# Designing a nanobody against a Streptomyces anti-sigma factor antagonist

Target, the anti-sigma factor antagonist: MLEDHAEFGLRAEVRQERLVVAFWGELDILADEVLAAPLTRLARENHRDLVLDLRAVSFLDCGGLTLLCRARDGAQQRQVGVVLVVDNPFFRKILRLAGLADTFEITGDLESALTAGAEGSPV

Starting nanobody, numbered sequentially along the chain: QVKLEESGGGSVQAGGSLRLSCAASGHISGIYTMGWFRQVPGKEREGVARIIVGDGFTWYADSVRDRFTISQDNAKNTVYLQMNSLKLEDTAIYYCTLVNYGTDSSPFGFKVWGQGTQVTVSS

The predicted pose of the binder on its target:
């Protein structure tokens, strides 16, 4: 018997004039089903540059990629930047092969993300 | 329809070795990974090792790094997990997984789980 027991979540906070959305756990199809609405609302209502922090993510499949695209699309609609924090080389490789790496600015740590993509003014 | 055939489990004394195999049947297009999760009954499952099929890039959990090696035989659409220096805490049901990340025109991929293979390490 196979048990598909996913543990995941997100936490959003404003830091240094950016909306930081930190994910954790297994970002899979179930995570997309549960987190899509809150994430879409956060991104749509947001006027700040967006940081998507994946450092606490343990697993990433097509559902997880869909979540990231939802946030990116919301940020694009608001004409704000998006930076992805990924320190896992495996996830970076998947993003590149899926053709998504060029749609995000990617950094290896949160501090770099908090300074990235800003052009000096909170517009 | 993709199916996974698992083999290679069993019992071994601590310090010993086992090799798991997982063969995917069916045609798979796009980017996909194969690998193993393991689960001790009553506990959360954990990822063990994964490989991006074709590309060859690998990932290992810290608990098995340096002891386990994942590899592929693309002609047979099969991946292998060589497990060396086995410890009592490696005792678990090992599930082969295949994760397809979809294509540009169909972002919904799929995930397939094997039926599980018992690995038992005794002192």
């Amino acid at each position: 018997m196979l048990e598909d027991h996913a543990e995941f979540g997100l936490r959003a906070e404003v830091r240094q004039e950016r909306l930081v959305v930190a994910f954790w756990g297994e970002l899979d199809i179930l995570a997309d089903e549960v987190l899509a609405a809150p994430l879409t609302r956060l991104a749509r209502e947001n006027h700040r540059d967006l940081v998507l922090d994946l450092r606490a993510v343990s697993f990433l499949d097509c559902g997880g990629l869909t979540l990231l695209c939802r946030a990116r699309d919301g940020a694009q609609q608001r004409q704000v930047g998006v930076v992805l924090v990924v320190d896992n080389p495996f996830f970076r490789k998947i993003l590149r092969l899926a053709g998504l790496a060029d749609t995000f600015e990617i950094t290896g740590d949160l501090e770099s993300a908090l300074t990235a993509g800003a052009e000096g003014s909170p517009v | 329809q993709v199916k996974l055939e698992e083999s290679g489990g069993g019992s071994v004394q601590a310090g010993g070795s086992l090799r798991l195999s997982c063969a995917a049947s069916g045609h798979i297009s796009g980017i996909y990974t194969m690998g193993w999760f393991r689960q001790v009954p009553g506990k959360e499952r954990e990822g063990v090792a994964r490989i991006i099929v074709g590309d060859g890039f690998t990932w290992y959990a810290d608990s098995v790094r340096d002891r386990f090696t994942i590899s592929q035989d693309n002609a047979k659409n099969t991946v292998y997990l060589q497990m060396n220096s086995l410890k009592l805490e490696d005792t678990a049901i090992y599930y082969c997984t295949l994760v397809n990340y979809g294509t540009d025109s169909s972002p919904f991929g799929f995930k397939v789980w094997g039926q599980g293979t018992q690995v038992t390490v005794s002192s």

All structures and effects on binding described here are computed estimates that have not been tested by experiment.

## 1. Y101W

Y101, in the binder's CDR3, rests against target D61, L65 and I94 and hydrogen-bonds to the backbone of L60. What happens with tryptophan here?

Prediction: The mutation is strongly damaging and is discarded. The variant cannot be placed reliably on the target, perhaps because the larger ring does not fit the space tyrosine fills.

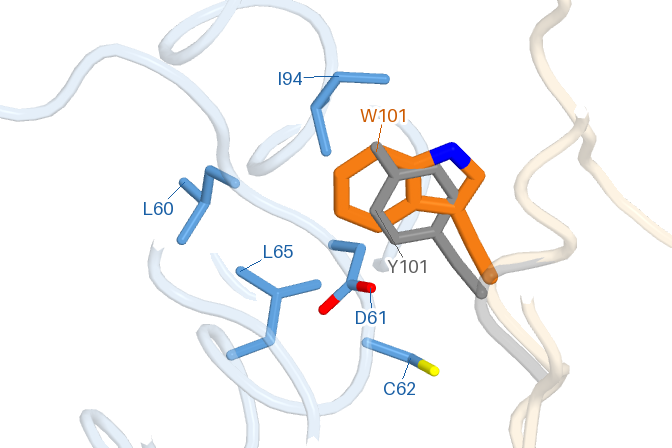
Y101W beside target L60, D61, L65 and I94, with the old side chain gray, the new one orange and target residues blue. Throughout, dashed lines are the polar contacts of just the one model drawn; some don't hold up in repeat predictions, and the text doesn't count them.

## 2. I51P

The binder's I51, in CDR2, only grazes target F90. How does proline fare?

Prediction: The starting design stays, as this variant is far poorer and its binding mode uncertain. Proline may distort the backbone between binder R50 and I52, both of which contact the target.

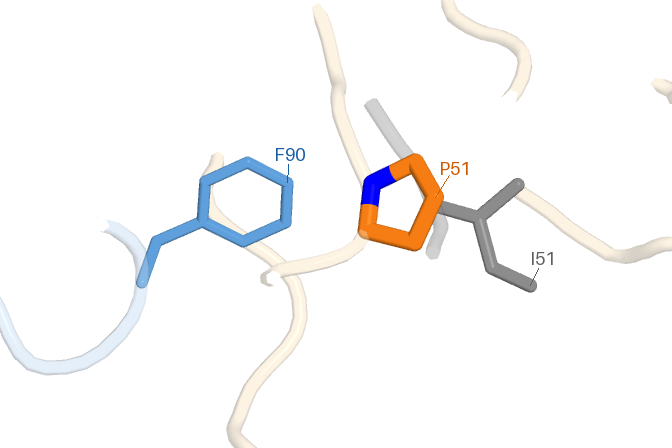
I51P near target F90, overlaid on the earlier design's pose.

## 3. I52M

I52, in the binder's CDR2, nestles among target F90, K93, I94 and L97. What does methionine do in its place?

Prediction: It is severely damaging and is dropped. No dependable complex emerges, suggesting that this patch needs isoleucine's compact, branched shape as well as its hydrophobicity.

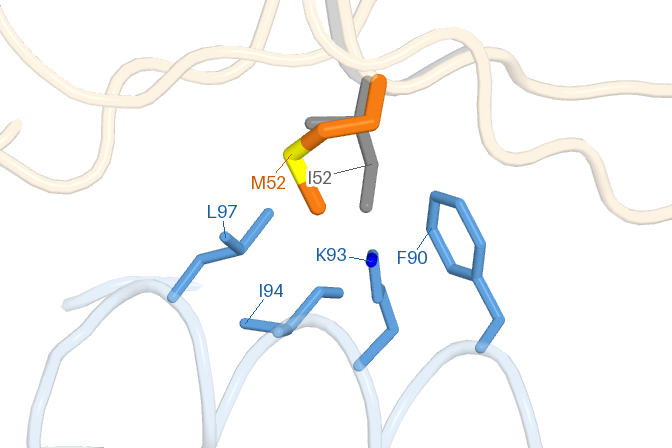
I52M with target F90, K93, I94 and L97.

## 4. I51W and T58Y

Both CDR2 residues of the binder brush target F90. What follows when both become aromatic?

Prediction: The pair is highly damaging, leaves the binder's placement unresolved and is not kept. Added bulk may disturb CDR2, though either mutation could be responsible.

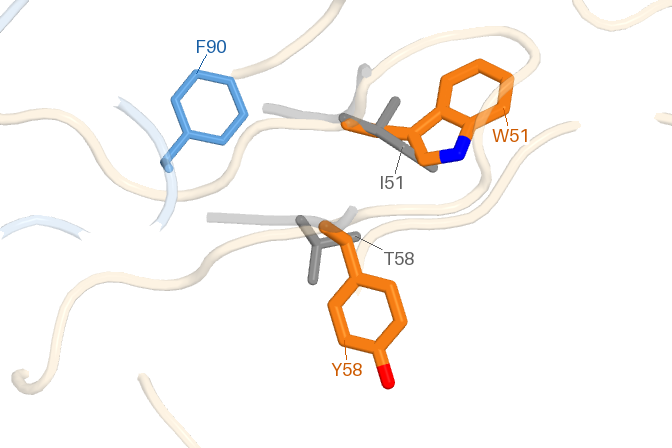
I51W and T58Y near target F90.

## 5. F57L

The binder's F57, in CDR2, lies against target P89, F90 and K93. How does leucine compare?

Prediction: Leucine is advantageous, and this variant becomes the best design so far. L57 keeps F90 and K93 but gives up P89. A smaller hydrophobic side chain may sit more comfortably against this helix.

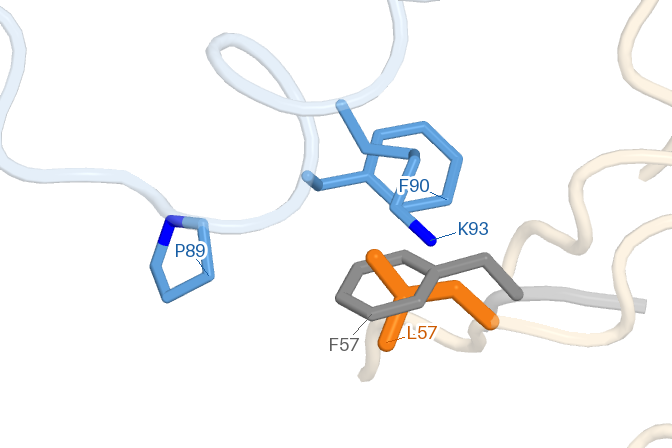
F57L with target P89, F90 and K93.

## 6. R50I and N100I

In the best design so far, R50 of CDR2 leans on target F90, while N100 of CDR3 skims target C62. What if both become isoleucine?

Prediction: The combination does heavy damage and is set aside. No clear binding mode remains. Losing arginine's long reach across the F90 ring is a possible cause, but neither mutation is tested alone.

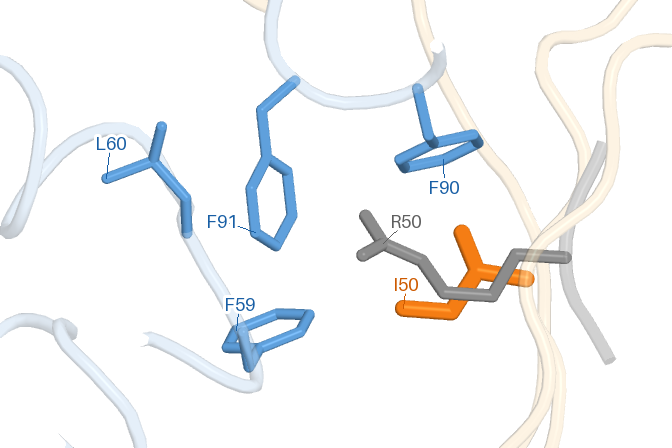
R50I with target F59, L60, F90 and F91.

## 7. I51K and T58S

Binder I51 and T58 each make only glancing contact with target F90. What do lysine and serine change?

Prediction: Together they are strongly damaging, so neither is retained. Both still graze F90, and the contacts do not explain the loss. Position 51 may support the fold, which would fit all three variants that replace it.

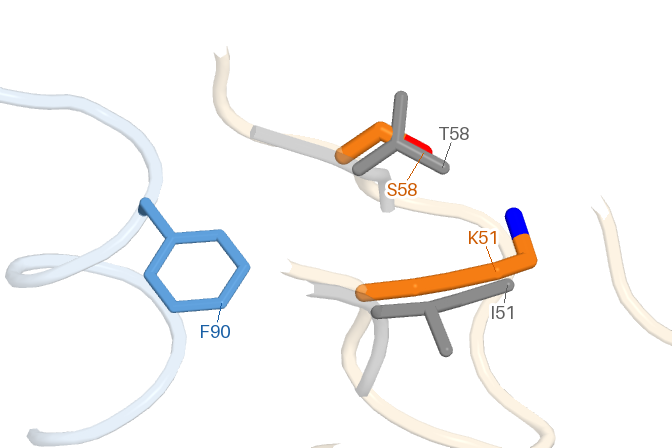
I51K and T58S near target F90.

## 8. I52D

Binder I52 contacts target F90, K93, I94 and L97. What is the effect of aspartate?

Prediction: This very damaging mutation is rejected, and the model finds no convincing complex. Although target K93 is close, a charge probably suits this largely nonpolar patch poorly. Like methionine, aspartate also lacks isoleucine's shape.

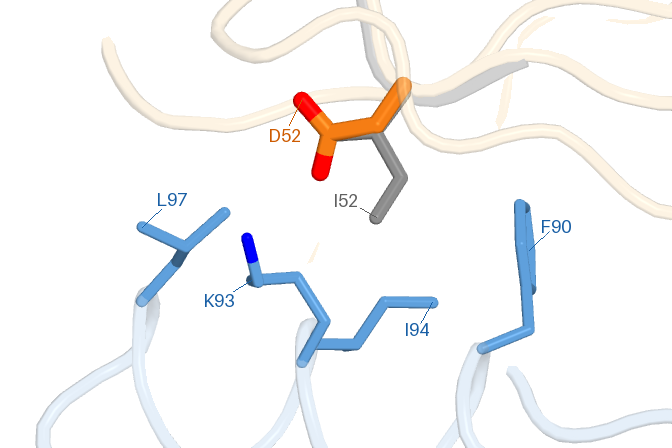
I52D with target F90, K93, I94 and L97, overlaid on the earlier design's pose.

## 9. L57F and Y101R

Binder L57 touches target F90 and K93, and binder Y101 meets target L60, D61, L65 and I94. How do phenylalanine and arginine perform?

Prediction: The variant falls far behind, with no reliable placement, and is discarded. Restoring F57 undoes an earlier gain, but the starting design forms a modeled complex with it. Arginine is thus the likelier culprit, perhaps unable to reproduce the tyrosine ring's fit.

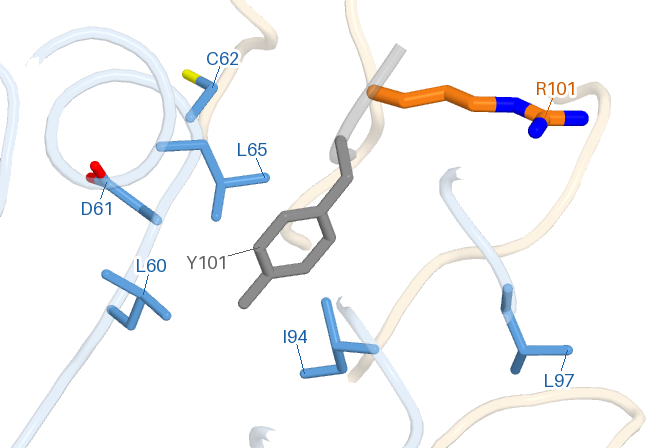
Y101R with target L60, D61, L65 and I94, overlaid on the earlier design's pose.

## 10. L57D and N100Y

Binder L57 rests on target F90 and K93, while binder N100 lightly touches target C62. What comes of aspartate and tyrosine?

Prediction: The pair is damaging and is not adopted. D57 forms a salt bridge with target K93 but leaves F90, and Y100 still only skims C62. Binder R45 gains a salt bridge to target D28, while binder D55 and Y101 lose packing against target L97 and L60, respectively. The new charge pairs may not repay the lost packing.

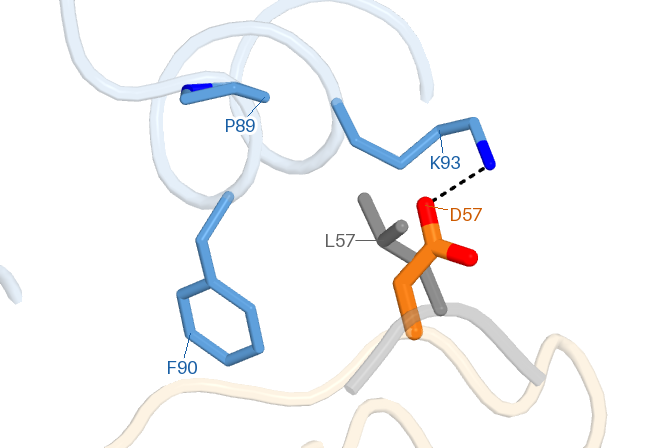
L57D with target P89, F90 and K93.

## 11. I31V

I31, in the binder's CDR1, sits against target L97 and A98. What does removing one carbon do?

Prediction: I31V proves advantageous and joins F57L in the best design so far. V31 keeps only L97, while the binder's framework R45 gains packing against target E26. The shorter side chain may let the nanobody settle differently.

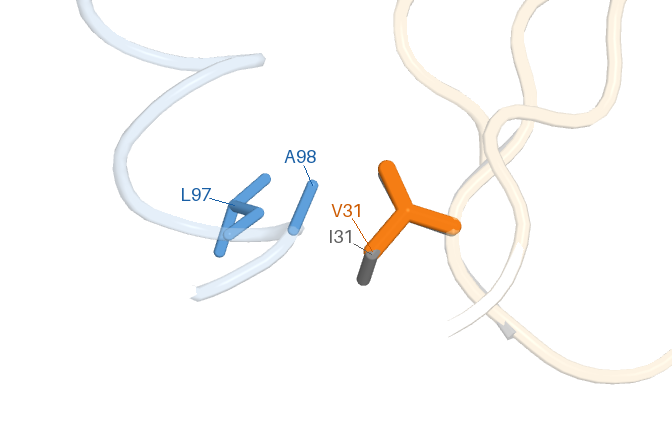
I31V with target L97 and A98.

## 12. V99I

V99, in the binder's CDR3, contacts target F59 and D61. What does adding one carbon do?

Prediction: It is damaging, so valine stays. I99 keeps both partners, but binder R45, R50 and Y101 lose packing against target E26, F59 and L60, respectively. The extra bulk may nudge the surfaces apart.

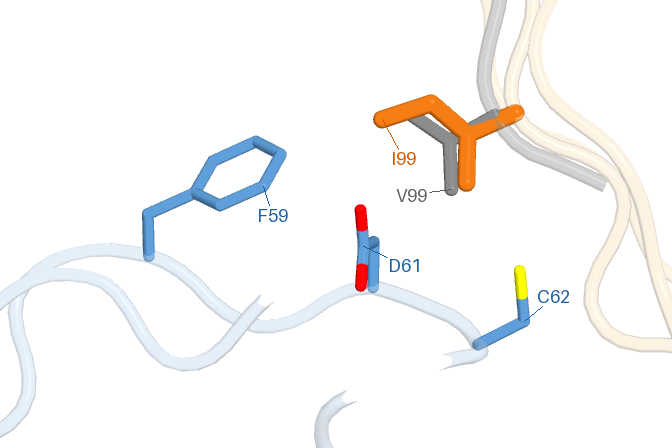
V99I with target F59, D61 and C62.

## 13. Y101G and F110P

In the binder's CDR3, Y101 engages target L60, D61, L65 and I94, and F110 grazes target C62. How do glycine and proline fare?

Prediction: Severe damage rules out this variant, whose position on the target is uncertain. Glycine removes the ring's packing and proline may reshape the loop, so either could be the cause.

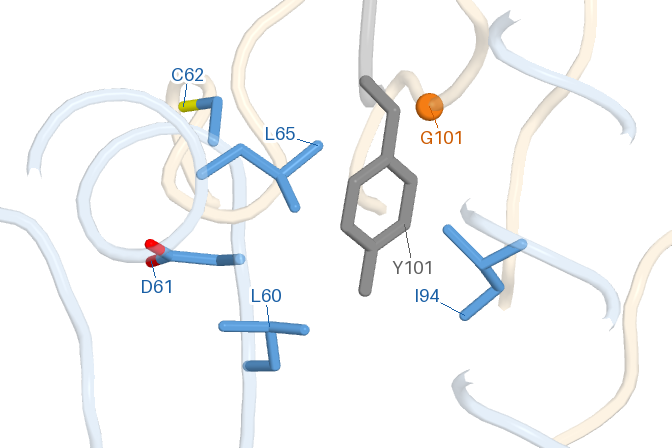
Y101G with target L60, D61, L65 and I94, overlaid on the earlier design's pose.

## 14. T33S and F108S

Binder T33, in CDR1, touches target F90 and I94, whereas binder F108, in CDR3, has no consistent target contact. What if both become serine?

Prediction: The pair is advantageous, and both mutations enter the best design so far. S33 only brushes F90, and S108 has no steady partner. Binder Y101 loses its hydrogen bond and packing with target L60. These contacts do not explain the gain, and neither mutation can be credited alone.

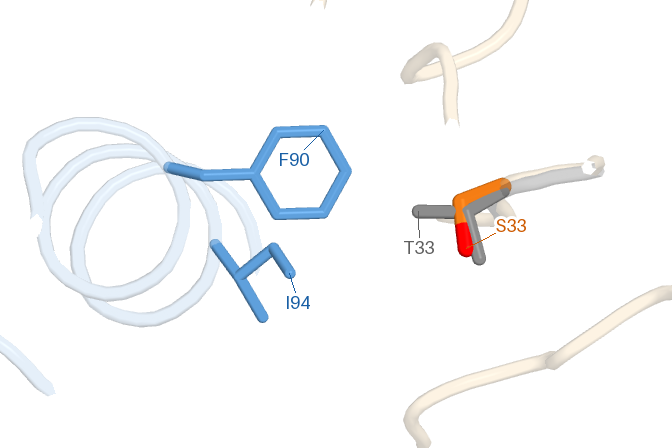
T33S with target F90 and I94.

## 15. T103I

T103, in the binder's CDR3, makes slight contact with target A98. How does isoleucine compare?

Prediction: The mutation is damaging and is left out. I103 still only grazes A98. Binder D104 gains a backbone hydrogen bond with target A98, and binder P107 now meets target L65 and C69. The loop may have shifted, but these added contacts do not account for the decline.

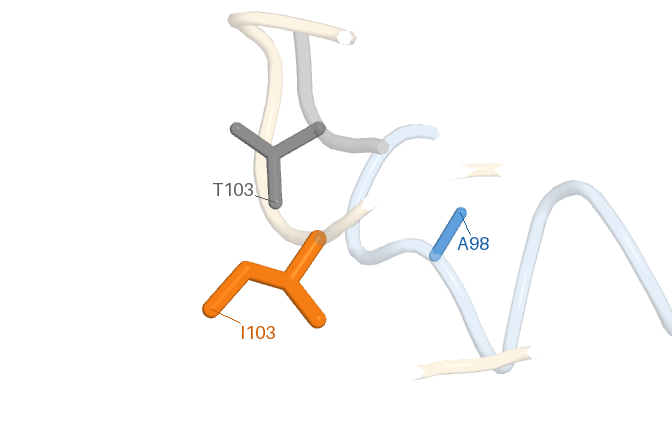
T103I near target A98.

## What this target wants from a binder

The best design overall is variant 14, which carries I31V, T33S, F57L and F108S and is predicted to be far better than the start.

Final nanobody: QVKLEESGGGSVQAGGSLRLSCAASGHISGVYSMGWFRQVPGKEREGVARIIVGDGLTWYADSVRDRFTISQDNAKNTVYLQMNSLKLEDTAIYYCTLVNYGTDSSPSGFKVWGQGTQVTVSS

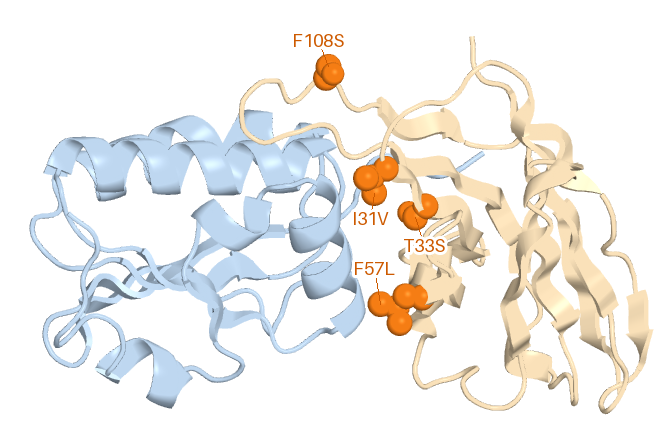
The final complex, with the target pale blue, the binder pale orange and side chains that differ from the start shown as orange spheres.

The predictions favor closely fitting nonpolar side chains against the target helix bearing F90, I94 and L97: isoleucine at binder position 52, leucine at 57 and valine at 31. Binder R50 and W59 also cover target F90. In CDR3, they favor a small valine at 99 against target F59 and D61, and tyrosine at 101 against D61, L65 and I94. Tyrosine's fit appears to matter more than its hydrogen bond, which the final design lacks. Serines at 33 and 108 are favored as a pair.

Complementary charges accompany this packing in the model. Binder D55 pairs with target K93, binder K111 with target D28 and D61, and binder R45 with target E26 and D28. The framework contributes further, with F37 against target E26 and F59, and Q39, Y95 and W113 meeting the target's N-terminus. None of these positions is mutated here.

The predictions argue against replacing binder I51, I52 or Y101, adding bulk at 99, or placing isoleucine at 103. Trading nonpolar packing for a salt bridge also looks unpromising, and extra contacts alone do not ensure better predicted binding.